Nanobody variants against a Dialister lipoyl-binding domain-containing protein

The site on this lipoyl-binding domain-containing protein from Dialister posed a mixed chemical problem: a binder had to cover valines, leucines and prolines on strands and loops while accommodating exposed backbone and nearby charges. All structures and binding changes described here were computed, not measured.

Target sequence: MKNWQKAGLAAAAALLMAMPAEAAEVSQNAVLSGKVTSVVEVNTPVKEGQVLATVDSLVGPVPAVRADTDGVVTKVLVVKGQQINKQDAVAVIETK

Starting nanobody: QVQLQESGGGLVQPGGSLRLSCAASGFTFDLSFMYWVRQAPEKGLEWVSTISDDGDNTYYKDSVKGRFTVSRDNAKNTLYLQMNSLKPEDAAQYYCAKEGPDRSSSLQLLGSRGQGTQVTVSS

Predicted structure:
């Protein structure tokens, strides 16, 4: 990267750091593969660790996606009955 | 430490009822899916029921549907299993269990369980 491009990138990074992370959209990804049995609705307030989606298993539904932080669900990327794989994005939360 | 303690088992006649309780501590109970499993002599663990973290969704093994009801009180960190119309085949040691690790294997997904409570059904 040329020096002037590095300076521009550093200024943009400083601007991003100067805008406090009062709100950020964070993708919430599956840690299990399976058929979705439930998923949270858009506009749901959530707390860190809260279950956002479940998948089917031999013991009934099991949690497959949990919120990484407090926030509000702004997008839901899957539907009930959909097959998902590990690391698939399932929901997006906006942090407080 | 995760601690689960089952109680409420006993001896009943066929058609009788029992209510099991599971006292939980050492983890965030109201964020955990909870499970009832059972083990009869010379048998492996058998899944009985699942309840979601908020209690709004419940699931049952086919052979107990309509007879058993799982519930929870998140303010008291307690899980319940109401067992009605008990049959001899329901006799087993009953355990409550919390959701387990990130593996996709069946009952090994269940992390911790208590020492259990015995349910005996005899005429």
């Amino acid at each position: 990267m040329k020096n002037w491009q590095k300076a521009g990138l550093a200024a943009a990074a400083a601007l991003l750091m100067a805008m406090p992370a009062e709100a950020a959209e964070v993708s919430q990804n599956a840690v299990l593969s399976g058929k979705v049995t439930s998923v949270v609705e858009v506009n749901t307030p959530v707390k860190e660790g809260q279950v956002l989606a479940t998948v089917d298993s031999l013991v009934g539904p099991v949690p497959a996606v949990r919120a990484d932080t407090d926030g509000v669900v702004t997008k839901v990327l899957v539907v009930k009955g959909q097959q998902i794989n590990k690391q698939d994005a399932v929901a997006v939360i906006e942090t407080k | 430490q995760v601690q689960l303690q089952e109680s409420g088992g006993g001896l009943v006649q066929p058609g009788g009822s029992l209510r099991l309780s599971c006292a939980a501590s050492g983890f965030t109970f109201d964020l955990s899916f909870m499970y009832w499993v059972r083990q009869a002599p010379e048998k492996g663990l058998e899944w009985v029921s699942t309840i979601s973290d908020d209690g709004d969704n419940t699931y049952y093994k086919d052979s107990v549907k309509g007879r058993f009801t799982v519930s929870r009180d998140n303010a008291k960190n307690t899980l319940y299993l109401q067992m009605n119309s008990l049959k001899p085949e329901d006799a087993a040691q009953y355990y409550c269990a919390k959701e387990g690790p990130d593996r996709s294997s069946s009952l090994q997904l269940l992390g911790s369980r208590g020492q259990g409570t015995q349910v005996t059904v005899s005429s």

Numbering is sequential along each chain and follows no antibody scheme. Each candidate was made from the reference, the best binder up to that point, and compared with it.

The first candidate, R103Y, replaced a CDR3 arginine that only grazed target Leu32. When it was modeled, the complex was stabilized, and it became the reference. Binder Tyr103 rested against that leucine, probably because a ring offered a broader nonpolar face than arginine did.

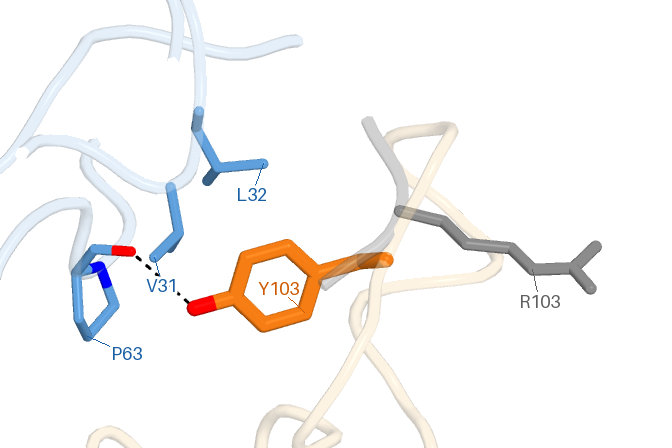
R103Y near target Leu32 and Pro63, with the old side chain gray, the new one orange and target residues blue. Here and below, any dashes link polar atoms that lie close in one sampled model; a bond that most other predictions lack is treated as absent in the text.

Y35F, E99V and S106T came together. Binder Tyr35 had contacted target Val59 and Val62, Glu99 had formed a salt bridge with target Arg66, and Ser106 had brushed target Val59. Relative to the reference, the set made a far poorer predicted binder. No reliable pose emerged. Losing the charge pair was a plausible cause, though the mutations could not be separated.

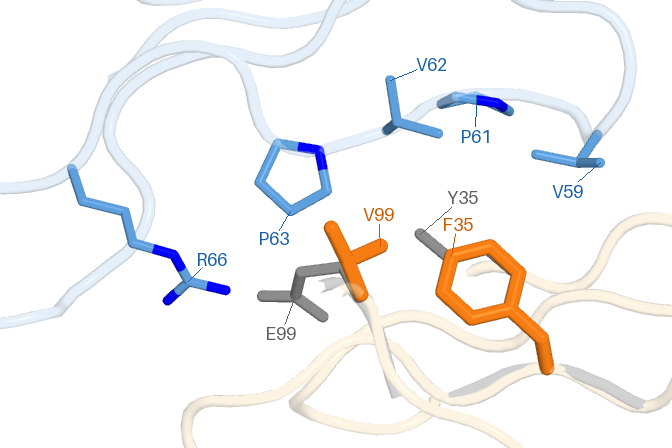
Y35F and E99V laid onto the earlier pose, near target Val59, Val62 and Arg66.

Y35W enlarged the CDR1 ring lying against target Val59 and Val62. Set against the reference, this variant was a weaker binder in the prediction. Its placement was uncertain, but the indole may have been too bulky beside the valines.

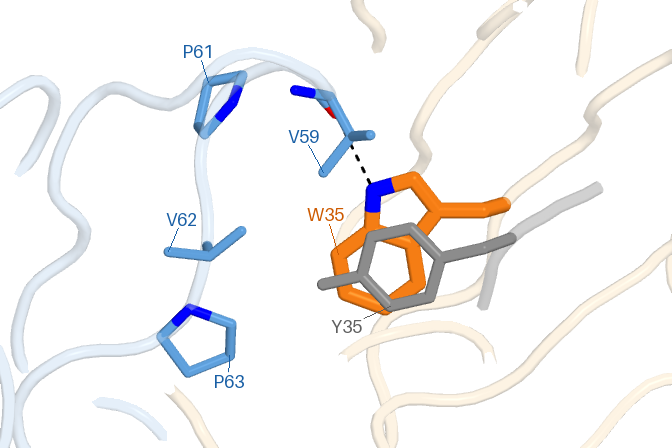
Y35W near target Val59 and Val62.

F33D replaced the CDR1 phenylalanine covering target Val51, Thr54, Pro61 and Pro63. The computed comparison gave a large advantage to the reference. The variant had no dependable pose, presumably because a small carboxylate covered little of this mostly nonpolar patch and was costly to remove from water.

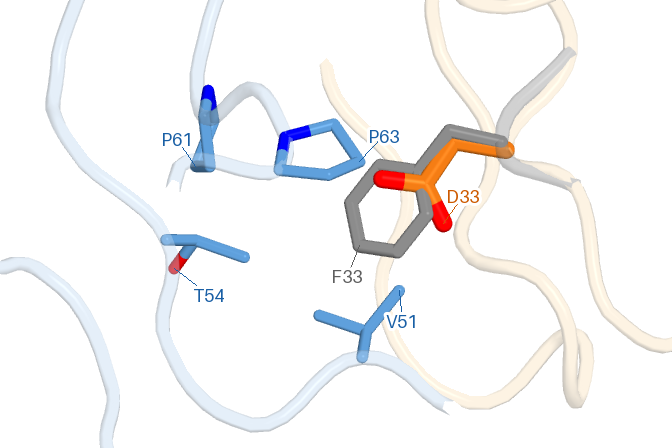
F33D laid onto the earlier pose, near target Val51, Thr54, Pro61 and Pro63.

Another candidate combined L31I, D54N and S106L. Binder Leu31 had lain against target Gly49, with a backbone hydrogen bond to target Arg66; Asp54 had no steady partner, and Ser106 skimmed target Val59. On this prediction, binding was about the same, and the reference stayed. The new residues repeated the old contacts, suggesting that position 31 accepted either aliphatic isomer.

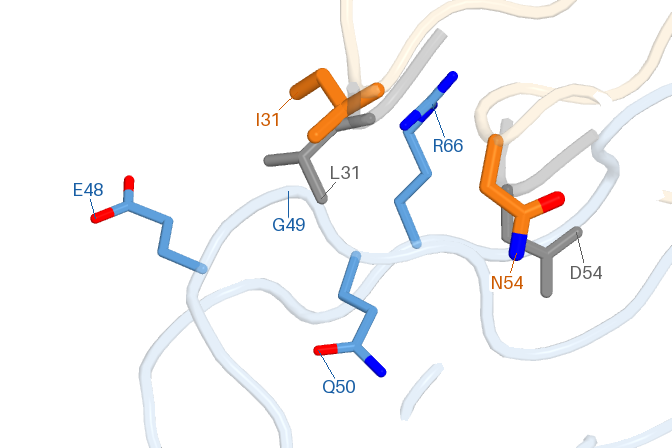
L31I and D54N near target Gly49 and Arg66.

S106R lengthened the CDR3 serine at the edge of target Val59. The binder was predicted to engage the target much as before, and the mutation was not kept. Binder Arg106 reached target Leu58, but restraining a long, charged side chain may have offset that contact.

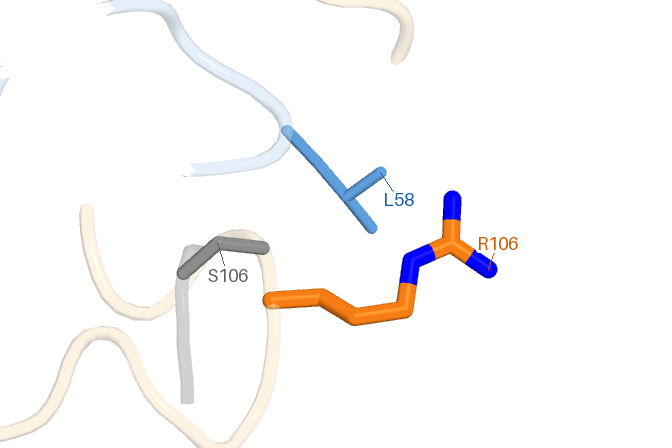
S106R near target Leu58.

D53E added a methylene to a CDR2 aspartate in light contact with target Val51. Modeling showed a destabilized complex. The pose was unresolved, and so faint an original contact did little to explain the loss.

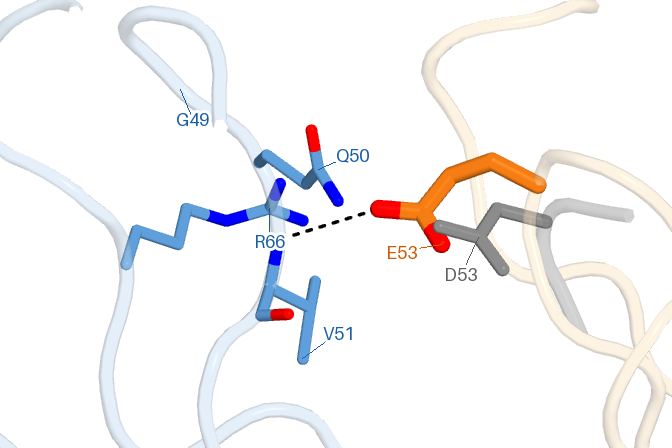
D53E near target Gln50, Val51 and Arg66.

F33M, D53W and T58I changed, respectively, the ring over target Val51, Thr54, Pro61 and Pro63, the aspartate beside target Val51, and a threonine without a steady contact. Together they made a much poorer predicted binder than the reference. No convincing pose was found. Loss of the flat ring or crowding by tryptophan could have contributed.

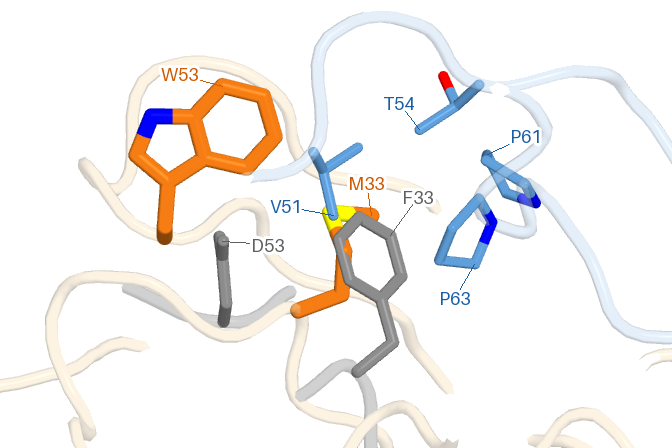
F33M and D53W near target Val51, Thr54, Pro61 and Pro63.

T50I replaced the CDR2 threonine that hydrogen-bonded to the backbone of target Val59. Against the reference, the variant was computed to be a far weaker binder. It could not be placed reliably. Isoleucine both lacked the hydroxyl and added bulk, and either might have mattered.

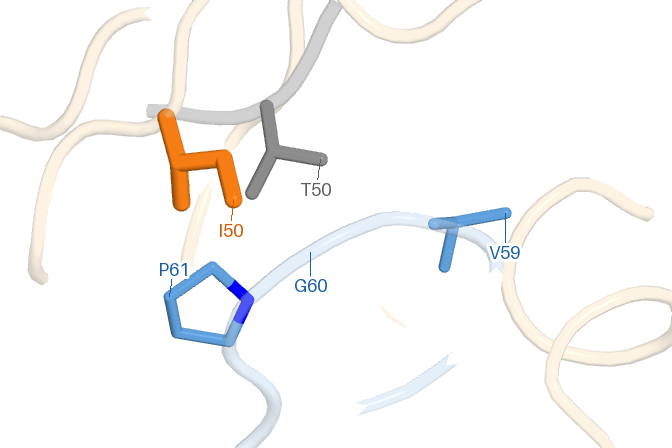
T50I near target Val59, Gly60 and Pro61.

T50V exchanged that same hydroxyl, the partner of the target Val59 backbone, for a methyl group. The predicted advantage lay heavily with the reference. Again the pose was uncertain. Because valine nearly matches threonine in shape, the missing hydrogen bond was a likelier explanation than size.

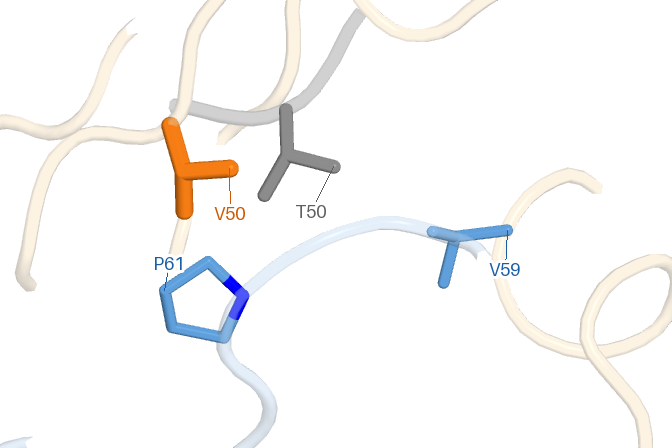
T50V near target Val59 and Pro61.

Y59L, E99D and S106L were made together. Binder Tyr59 had rested on target Pro61, Glu99 had paired with target Arg66, and Ser106 had grazed target Val59. On this prediction, binding became far stronger, and the candidate took over as the reference.

The pose shifted. Binder Asp99 kept the salt bridge and lay against target Pro63, Leu106 met target Leu58, and Leu59 only skimmed target Gly60 and Pro61. Binder Tyr103 gained contact with target Val59, while framework Trp47 lost its hydrogen bond to that valine's backbone. The shorter acid and smaller residue at binder position 59 may have allowed a better overall fit, but no mutation could be credited alone.

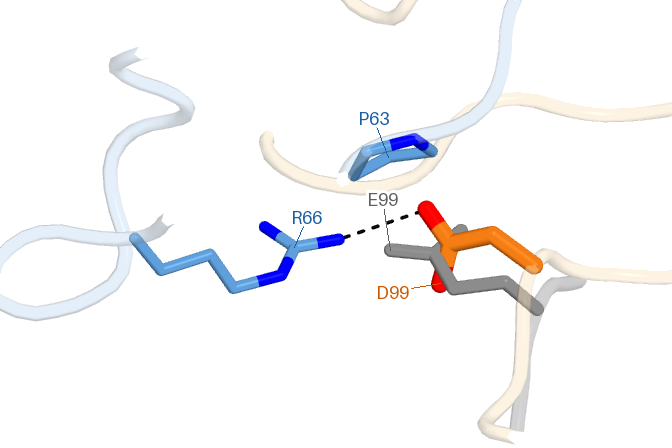
E99D near target Pro63 and Arg66.

Y35R put arginine in place of the tyrosine touching target Val59 and Val62. The binder was now expected to engage the target far less readily. It had no trustworthy pose, consistent with the cost of burying a charge against two valines.

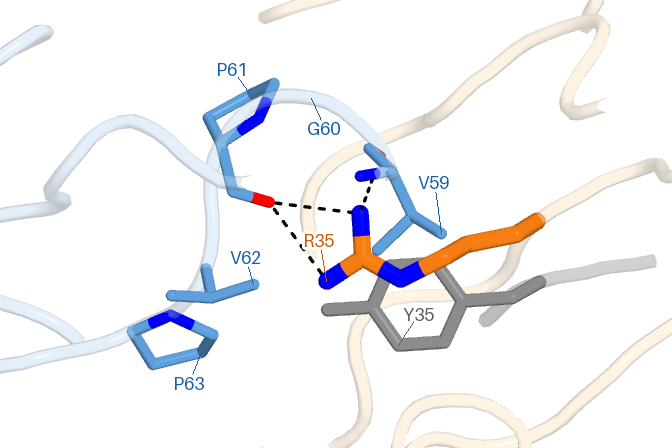
Y35R near target Val59, Pro61 and Val62.

Y103F removed the hydroxyl from the CDR3 ring spanning target Leu32, Val59 and Val62. When it was modeled, the complex was greatly destabilized. Binder Phe103 retained only target Val62, and binder Leu106 lost target Leu58. The hydroxyl may have helped position the loop, although no hydrogen bond from it to the target was identified.

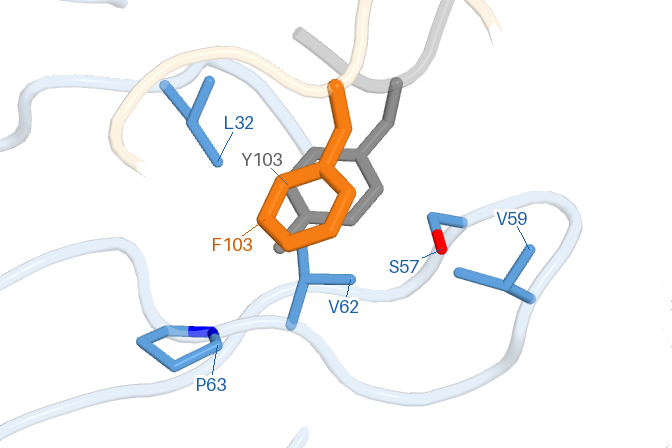
Y103F near target Leu32, Val59 and Val62.

T50I was tried again on the newer reference, where binder Thr50 still bonded to the backbone of target Val59. It made the nanobody a far poorer predicted binder. No reliable pose resulted, suggesting that the shifted interface depended on this hydroxyl too.

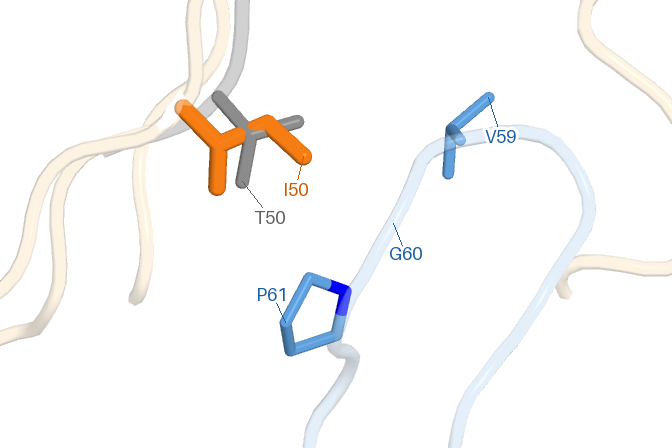
T50I beside target Val59, Gly60 and Pro61.

Y35W, D53M and L106F altered the tyrosine on target Val59 and Val62, the aspartate brushing target Val51, and the leucine on target Leu58. Set against the reference, this was a much weaker binder in the model. Its contacts could not be assigned. Tryptophan had already been unfavorable alone, though the other mutations may have added to the penalty.

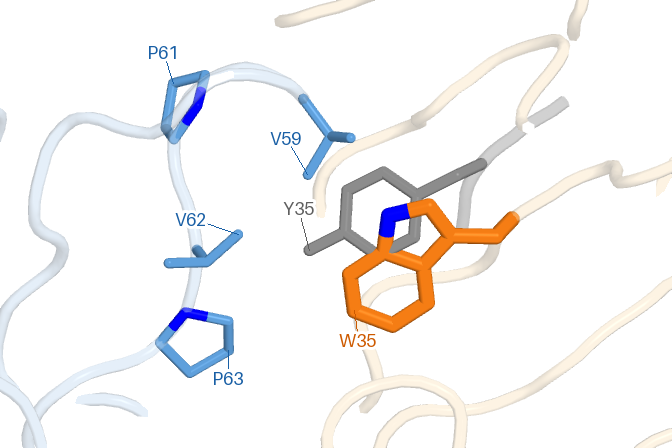
Y35W beside target Val59, Val62 and Pro63.

D99L replaced the acid that touched target Pro63 and paired with target Arg66. The computed comparison strongly favored the reference. The variant found no clear pose. Leucine could offer nonpolar contact but no salt bridge, so the charge appeared important, in line with the earlier candidate containing E99V.

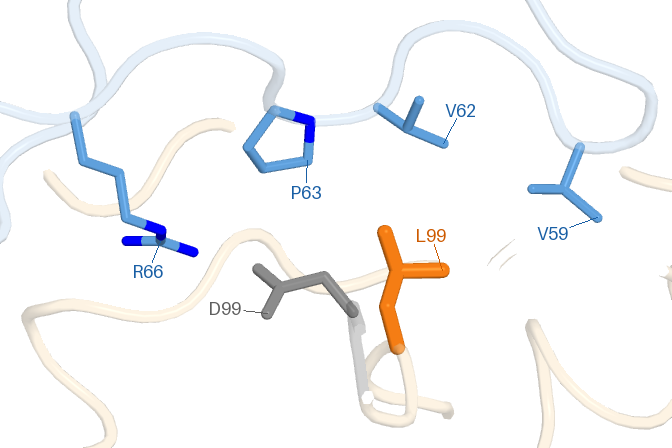
D99L near target Pro63 and Arg66.

Y35I substituted a branched aliphatic side chain for the ring against target Val59 and Val62. On this prediction, binding grew stronger, and the mutation was kept. Binder Ile35 touched only target Val59, but binder Phe33 now reached target Val62 and binder Tyr103 reached target Ser57. A compact nonpolar residue probably left its neighbors room to settle onto the target.

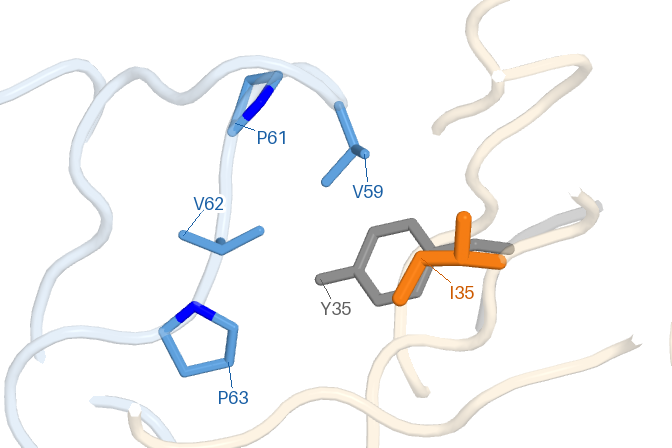
Y35I near target Val59 and Val62.

The best design overall carried Y35I, Y59L, E99D, R103Y and S106L. It was predicted to bind far better than the start, with a confidently modeled interface.

Final sequence: QVQLQESGGGLVQPGGSLRLSCAASGFTFDLSFMIWVRQAPEKGLEWVSTISDDGDNTLYKDSVKGRFTVSRDNAKNTLYLQMNSLKPEDAAQYYCAKDGPDYSSLLQLLGSRGQGTQVTVSS

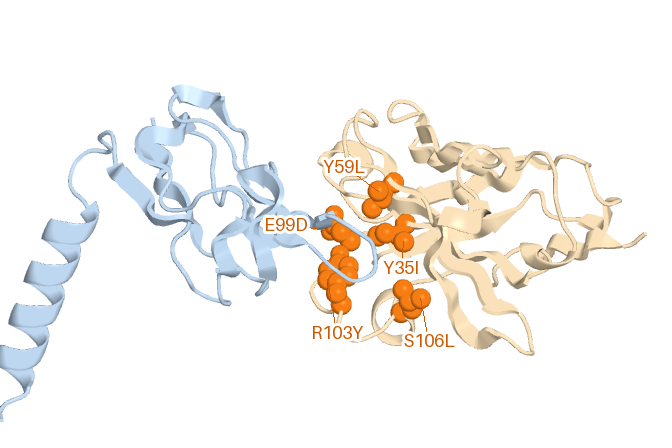
The whole final complex, with the target pale blue, the binder pale orange and side chains that differ from the start as orange spheres.

The predictions favored nonpolar coverage of the target from Leu58 to Pro63, anchored by two polar side chains. One was the hydroxyl of binder Thr50, bonded to the backbone of target Val59. The other was an acid at binder position 99, aspartate in the best design, paired with target Arg66. Binder Phe33 supplied a ring over target Thr54, Pro61, Val62 and Pro63, while position 103 favored tyrosine, which spanned target Leu32, Ser57, Val59 and Val62. A compact hydrophobic residue suited binder position 35, which shared target Val59 with framework Trp47. Binder Leu31 and Leu106 completed the interface, though both positions had tolerated some change.

The binder changes to avoid, on these predictions, were nonpolar replacements at 50 or 99, aspartate at 33, extra bulk or positive charge at 35, glutamate at 53, and removal of the Tyr103 hydroxyl.